# Mutating a minibinder against a DUF433 protein

The target was a bacterial DUF433 domain-containing protein.

Target sequence: MRGERRFLSPFLRRRVVVTTTVNELLIAFDALPPADQQQVGAEIVRRSAAAEAPPLREDVSGALRVGGSRVLLELVIRAFQDGATPETIVQRYSTLALADVYAAIAYYLHHRDEVEEYLARREQKAEEVRRRIESEQGNLADIRARLLARRQA

Starting binder: SDDELDEVRADLQNLISIVSPILFYQPVDPEEVEKKIKKKYKSPKSLIEVIWKLIEIVESFLAGGGKGEEALEKFLKELE

Co-folded model of the target and the binder:
């Protein structure tokens, strides 16, 4: 393949100068069957999106939180999966920045398998927490009864 | 009365123990949450209202669907 420096169309003026290593990669890419080219293109897009730092912080328990807030990633993604817009999500969780919600959703859409696996682990932990609280329903009922008795006394 | 305040504070402590798994999930220290509640709400009447709010949050959490987590986050923000 030749780099055609003498043929520079105005529509190509925004491109970066291609190094020798990049030119060799592009030659190999051009030789691939179309299905393989499409697969390489999808992987490059996925890698480029992954290079941007997502607005996620991992706490000591392994939970991912969005931006500078305490809002769990699973709450944002569950709301999105249920059809909520990023604007609606910020209204529900007012400590979120709108840009961070958009970035978290974009990260999910580019890393779907990884995030879905994380969400499954989070659901297991949430179920364990629910079972623990369910075992305390009698104690909760006792507290409720004492509060009601104070109104009648 | 000081006796009524002590009794309501005991109910708060028992409730915080019950909700501690949700608070550790967030994660926030249940003792710090109890301390902040007692600092902000100093009358039996106001503490009883907070206890009812916490009971509603627990019930929303057990019902599922993210509403309990949403209500808890709002409560913790108001507590700050």
């Amino acid at each position: 393949m030749r780099g055609e420096r003498r043929f520079l169309s105005p529509f190509l003026r925004r491109r970066v100068v291609v190094t020798t290593t990049v030119n060799e990669l592009l030659i190999a890419f051009d030789a691939l069957p179309p299905a393989d080219q499409q697969q390489v293109g999808a992987e490059i897009v996925r890698r480029s999106a992954a290079a941007e730092a997502p607005p996620l912080r991992e706490d000591v328990s392994g939970a991912l939180r969005v931006g500078g807030s305490r809002v769990l990633l699973e709450l944002v993604i569950r709301a999105f999966q249920d059809g909520a817009t990023p604007e609606t999500i910020v209204q529900r969780y007012s400590t979120l920045a709108l840009a961070d919600v958009y970035a978290a959703i974009a990260y999910y859409l580019h890393h779907r398998d990884e995030v879905e696996e994380y969400l499954a682990r989070r659901e297991q932990k949430a179920e364990e927490v629910r079972r623990r609280i369910e075992s305390e329903q009698g104690n909760l009922a006792d507290i409720r009864a004492r509060l009601l008795a104070r109104r009648q006394a | 009365s000081d006796d009524e305040l002590d009794e309501v504070r005991a109910d708060l402590q028992n409730l915080i123990s019950i909700v501690s798994p949700i608070l550790f999930y967030q994660p926030v220290d249940p003792e710090e949450v109890e301390k902040k509640i007692k600092k902000k709400y100093k009358s039996p009447k106001s503490l009883i209202e907070v206890i009812w709010k916490l009971i509603e949050i627990v019930e929303s959490f057990l019902a599922g669907g993210g509403k309990g987590e949403e209500a808890l986050e709002k409560f913790l923000k108001e507590l700050e």

Every structure and every effect on binding described here came from computation, not experiment.

## Helix 1, the following loop and helix 3

The first variant combined P21F in binder helix 1 with F61I in helix 3. P21 had rested against target R132, and F61 against target V129 and R130. Introducing the pair lowered predicted binding. F21 reached target V129, R132 and I133, but I61 only grazed R130, so the packing lost at 61 may have outweighed the gain at 21.

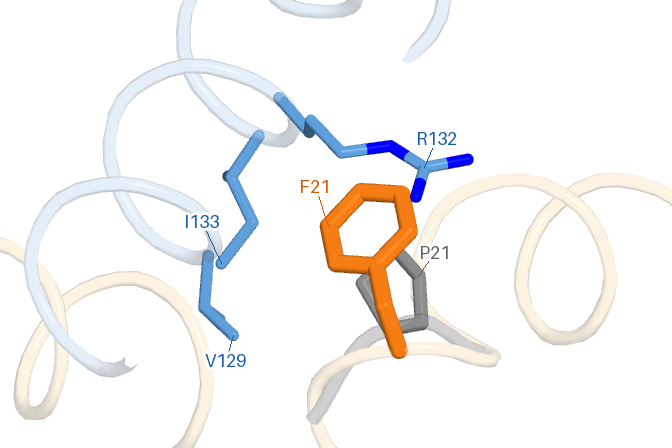
P21F, with the old side chain in gray, the new one in orange, and target V129, R132 and I133 in blue. Here and below, any dashes link polar atoms that lie close in one sampled model; the text follows the consensus of the predictions, so the two can differ.

P27N changed a loop proline that lay against target D59. It was predicted to benefit binding, and this variant became the parent. N27 kept that contact, while the backbone of binder Q26 gained a hydrogen bond to target R70. Removing the rigid proline may have let the loop settle better, although binder E80 lost its salt bridge to the same arginine.

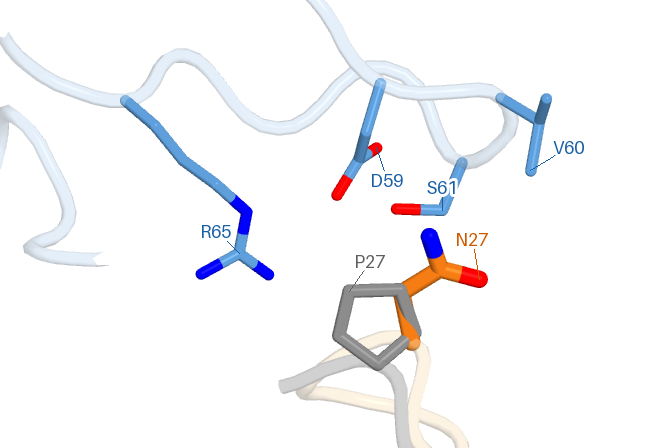
P27N beside target D59, V60, S61 and R65.

I18F and F61V came next. In helix 1, I18 had touched target E136, N139 and L140, while F61 lay on target A126, V129 and R130. With both mutations, the binder was predicted to be a far looser partner. It could not be placed reliably on the target, leaving no contacts to explain why.

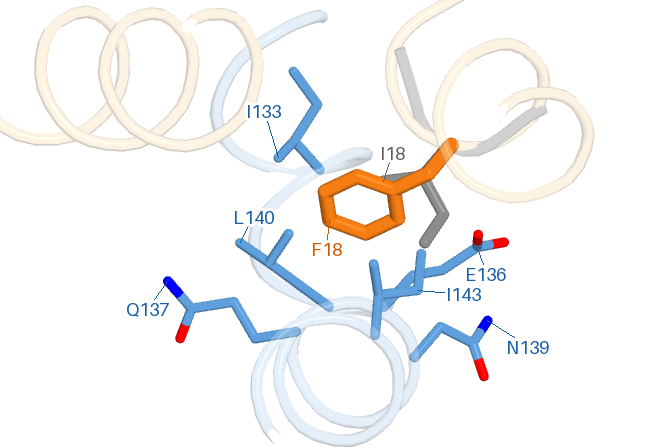
I18F among target I133, E136, N139, L140 and I143.

V8H, at a helix 1 valine touching target R150, was paired with F61E, which replaced the ring on target A126, V129 and R130. This variant was the weaker binder in the model. H8 hydrogen-bonded to target R150, but E61 left the ring's patch for target I133. A charged carboxylate was probably a poor substitute for a broad nonpolar face.

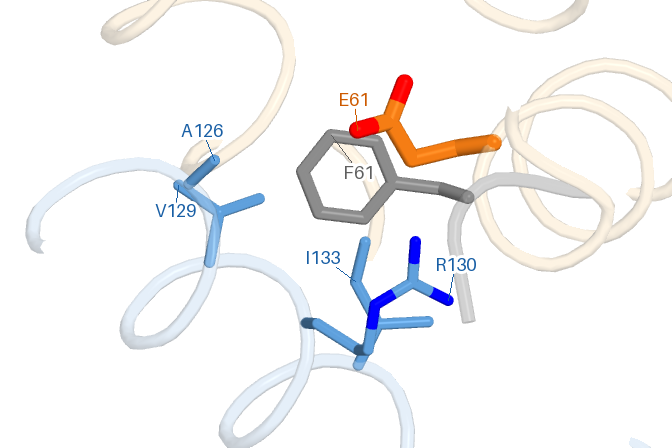
F61E near target A126, V129, R130 and I133.

W52L shrank a helix 3 tryptophan lying across target R144, L147, L148 and R151. Introducing it left predicted binding about the same, and the parent was kept. Leucine reached the same residues, suggesting that this surface could accept a smaller hydrophobic side chain.

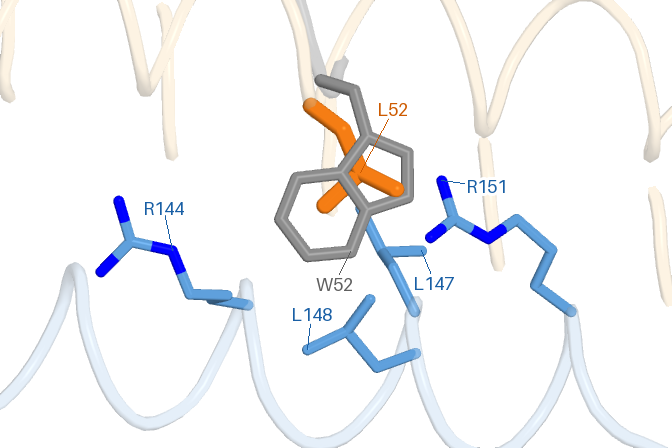
W52L against target R144, L147, L148 and R151.

## Around the helical bundle

I37V trimmed a helix 2 residue with no lasting target contact. It was predicted to be neutral and was not carried forward. Valine made no steady contact either, which probably explained the indifference.

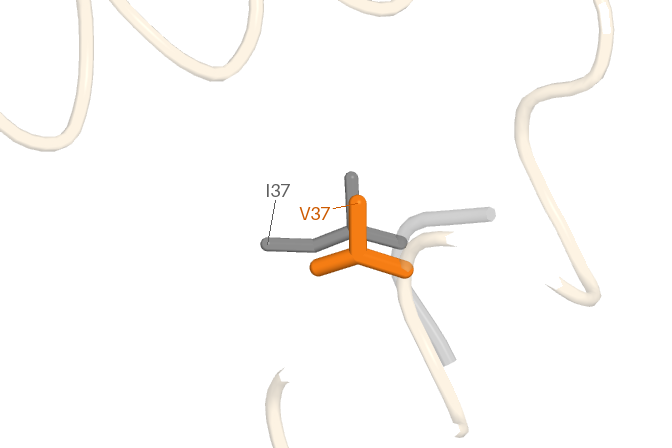
I37V, with no target residue close enough to show.

D11T and E73P removed acidic side chains: D11 in helix 1 had formed salt bridges with target R146 and R150, and E73 in helix 4 with target R70. Together they made the binder a looser predicted partner. T11 only brushed target I143 and R146, and P73 hardly met target R70. Lost charge pairing could have been responsible, as could proline's tendency to disrupt helices.

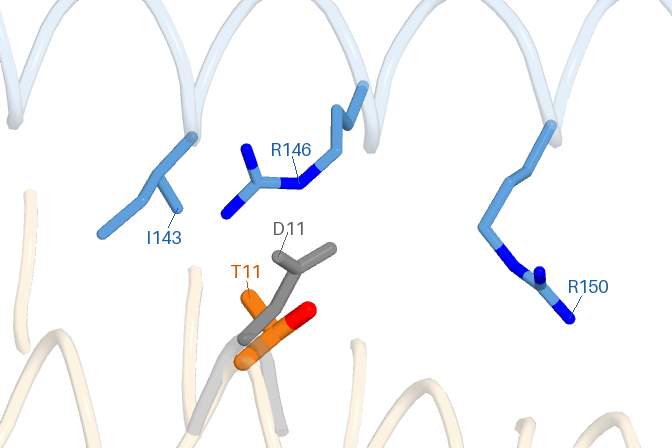
D11T near target I143, R146 and R150.

L62M altered a helix 3 leucine nestled against target R130 and I133. This variant was computed to be the stronger binder and became the parent. Methionine kept those contacts and extended to target E134, while new backbone hydrogen bonds linked binder Y25 to target R122 and binder F61 to target R130. The longer, flexible side chain may have helped the helices seat together.

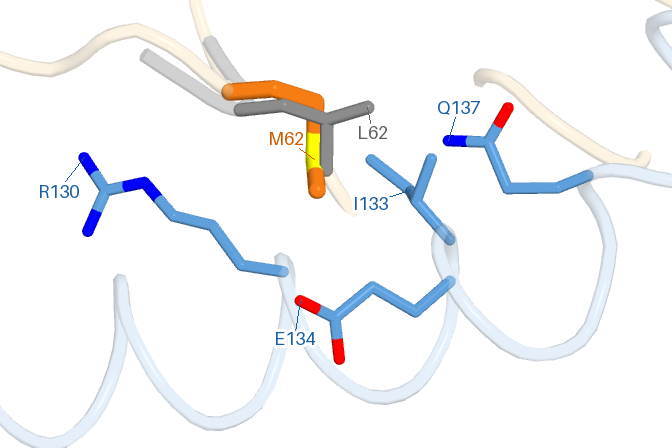
L62M beside target R130, I133, E134 and Q137.

D6E lengthened a helix 1 residue that had no regular contact with the target. Introducing it left modelled binding essentially intact, and the parent stayed. E6 also remained out of contact, so the same charge on a longer stalk probably mattered little.

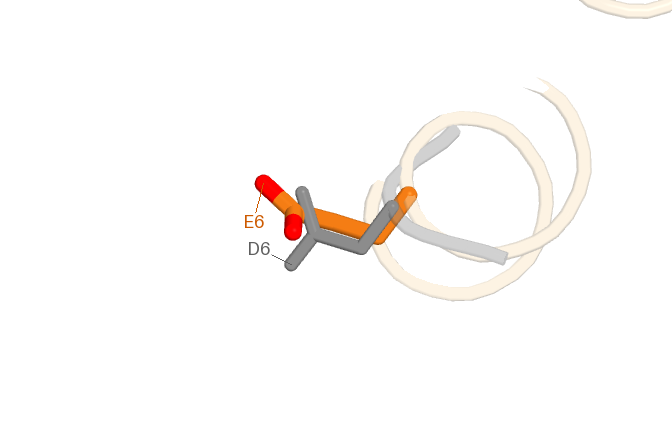
D6E, with no target residue within drawing range.

E73L and K77E both fell in helix 4. E73 had formed salt bridges with target R65 and R70, and K77 had leaned on target T95. The pair was predicted to be beneficial and was carried forward. L73 packed against target R70, V71 and Y93, whereas E77 scarcely reached T95. Nonpolar packing at 73 plausibly more than repaid the lost salt bridges, though neither mutation was tested alone.

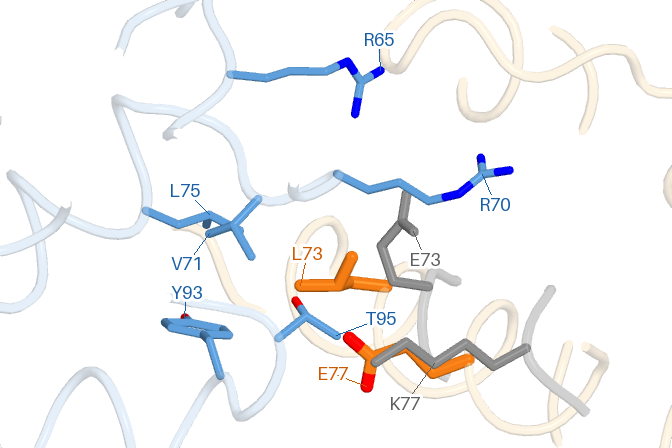
E73L and K77E with target R65, R70, V71, Y93 and T95.

## Facing the target's R130 and R146

D11Q neutralized the aspartate paired with target R146 and R150, while F61A removed the ring from target A126, V129 and R130. With both built in, the binder was expected to be a much looser partner. Q11 still touched target R146 but formed no salt bridges, and A61 made only glancing contact with target R130 and I133. Both losses probably contributed.

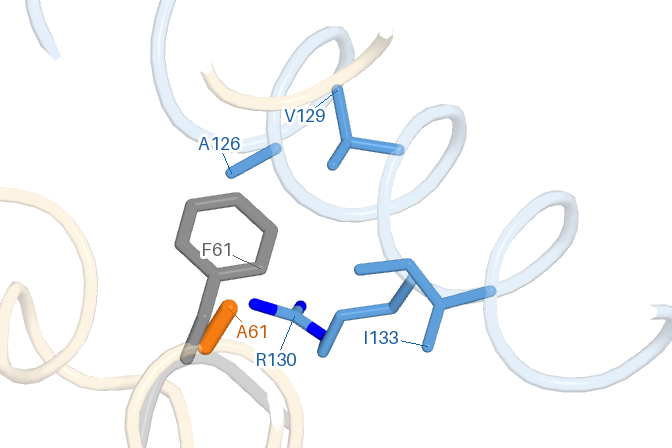
F61A facing target A126, V129, R130 and I133.

F61Y added a hydroxyl to that same ring, and E70D shortened a helix 4 glutamate that had a salt bridge to target R92 and a hydrogen bond to target Y93. This variant was by far a weaker predicted binder than its parent. Y61 only skimmed target R130, and D70 stayed against target Y93 without those polar links. The hydroxyl may have fitted poorly, and the aspartate may have fallen short.

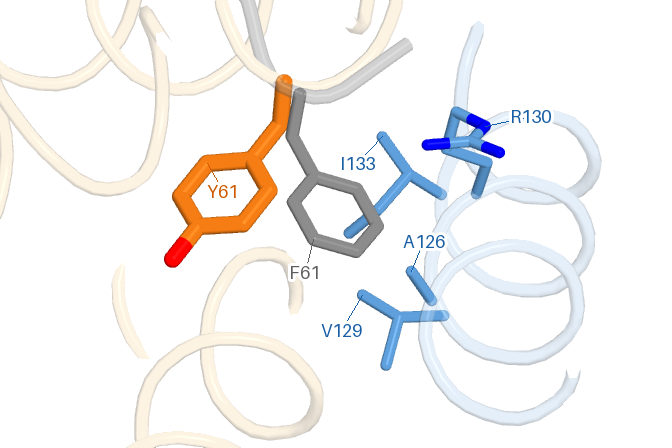
F61Y beside target A126, V129, R130 and I133.

D11E lengthened the acid bridging target R146 and R150, and G64Q replaced a loop glycine that grazed target R130. Introducing them sharply lowered predicted binding. E11 kept its salt bridge only to target R146, Q64 found no steady partner, and binder E70 lost its polar links. Side-chain length may have mattered at 11, or the loop may have needed glycine's flexibility.

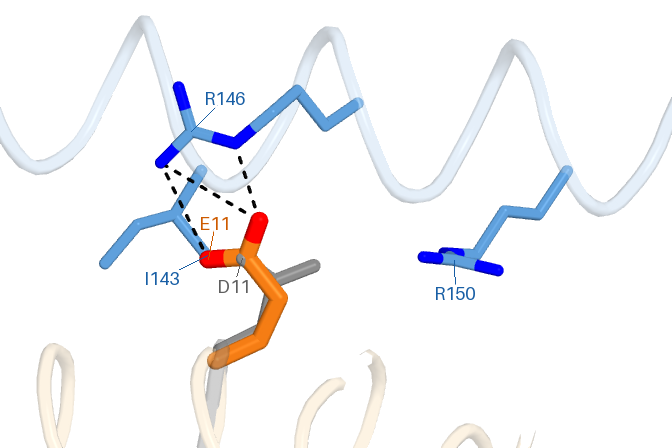
D11E with target I143, R146 and R150.

E4D, at a helix 1 residue marginally touching target R150, came with M62Y, at the methionine on target R130, I133 and E134. The combination was predicted to be strongly detrimental. D4 had no steady contact, and Y62 kept target R130 and E134 but lost I133. A rigid ring perhaps could not follow the surface as methionine had.

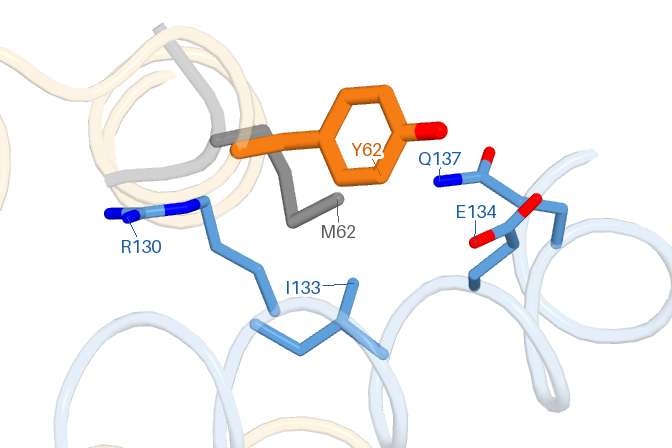
M62Y near target R130, I133, E134 and Q137.

## Helix 4, position 25 and the patch at target L147

E69M and E77Y changed helix 4, where E69 had lain against target L72 and L75 and E77 had just reached target T95. They yielded a far looser partner in the prediction. M69 retained only target L75, Y77 packed against T95, and the backbone hydrogen bond from binder F61 to target R130 disappeared. The binder may have shifted, but the contacts did not clearly explain so large a drop.

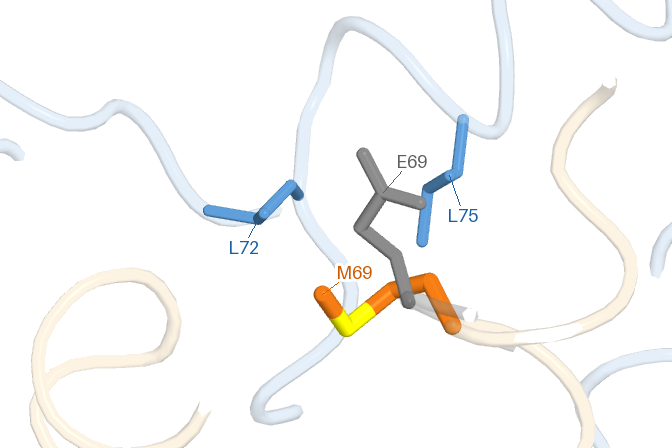
E69M beside target L72 and L75.

Y25D replaced a helix 1 tyrosine spread over target R122, K125, A126 and V129, and G64E replaced the glycine near target R130. This variant was modelled as much the weaker binder. D25 formed salt bridges with target R122 and K125 but gave up A126 and V129, while E64 made no lasting contact. The new charge pairs apparently could not offset the lost packing, the lost glycine, or both.

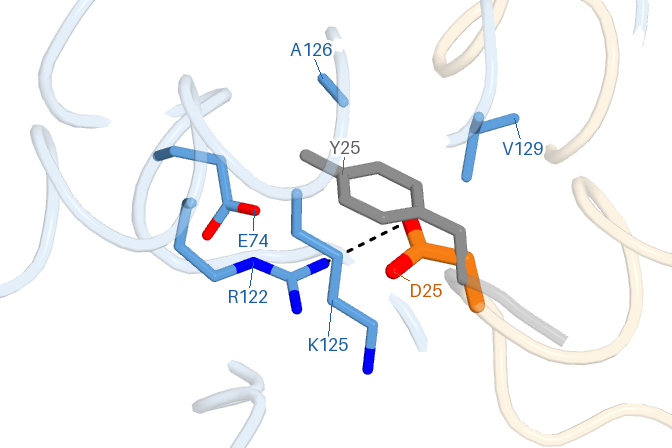
Y25D among target E74, R122, K125, A126 and V129.

I51L reshaped a helix 3 side chain resting on target L147. Introducing it left expected binding about level, and it was not retained. L51 touched the same target leucine, suggesting that either branching pattern served.

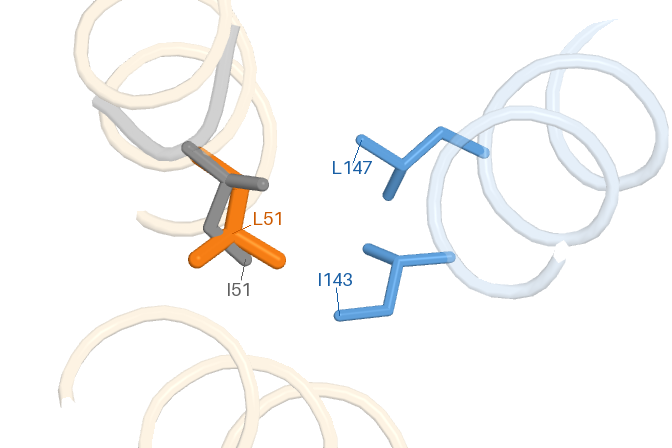
I51L next to target I143 and L147.

Y25R, on its own, replaced the tyrosine on target R122, K125, A126 and V129. It was predicted to be neutral, so the parent kept Y25. R25 touched target A126 and formed a salt bridge with target E74, but sat near the positive target R122. The bridge may have compensated for repulsion and reduced packing.

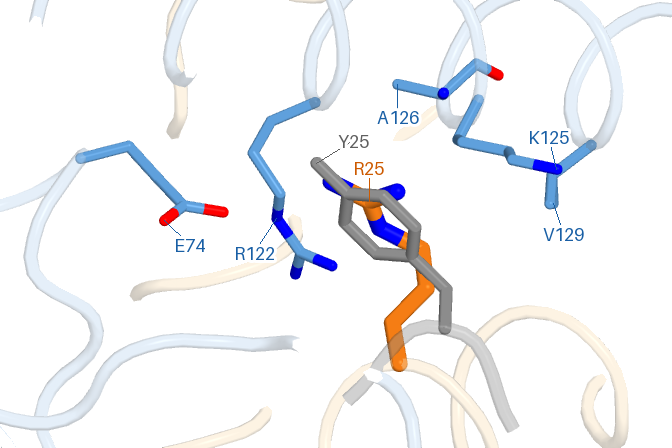
Y25R with target E74, R122, K125, A126 and V129.

E69G and E70P replaced neighboring helix 4 glutamates, the first on target L72 and L75, the second bonded to target R92 and Y93. With these mutations, the binder became a far looser predicted partner. G69 barely reached the target, and P70 only packed against target Y93. Beyond removing contacts, adjacent glycine and proline probably destabilized the helix.

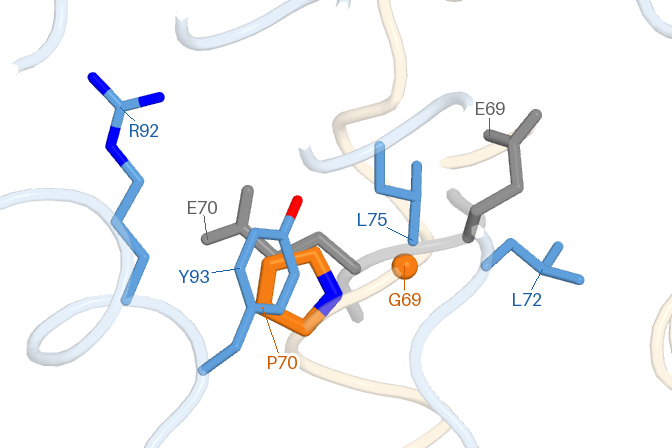
E69G and E70P near target L72, L75, R92 and Y93.

## The whole interface

The best design carried P27N, L62M, E73L and K77E. It was predicted to bind far better than the starting binder, with a confidently modelled interface.

Final binder: SDDELDEVRADLQNLISIVSPILFYQNVDPEEVEKKIKKKYKSPKSLIEVIWKLIEIVESFMAGGGKGEEALLKFLEELE

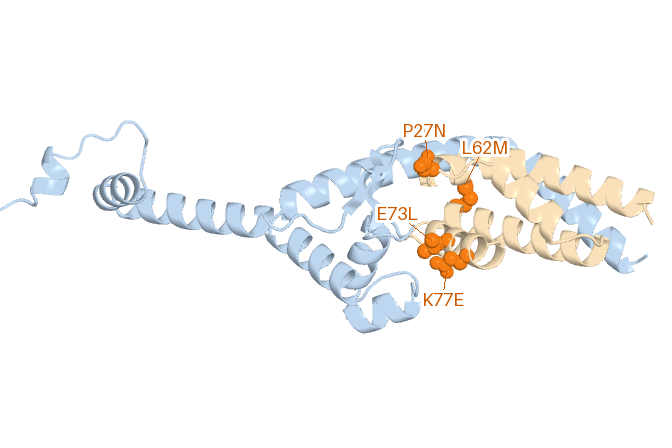
The final complex, with the target in pale blue, the binder in pale orange and the mutated side chains as orange spheres.

The predictions favored nonpolar packing along the target's helix from A126 to E134, supplied by binder F61 and a flexible M62 alongside P21, I22 and Y25. Every variant that replaced F61 fared worse, although each carried another mutation too. Position 25 accepted tyrosine or arginine, both able to reach target A126. Around target L147, hydrophobic binder positions 51 and 52 were forgiving, each tolerating leucine.

Charge preferences were local. The favored design kept binder D11 against target R146 and R150, and binder E70 against target R92 and Y93, with E69 beside it. At binder position 73, however, a leucine on target R70, V71 and Y93, introduced together with E77, was preferred to a salt-bridging glutamate. In the binder's loops, asparagine beat proline at 27, and both variants lacking G64 did badly.

With the caution that these changes came in pairs, the predictions argued against replacing binder F61 or G64, altering the charge or reach of D11 and E70, putting tyrosine at 62, or introducing helix-breaking residues into helix 4.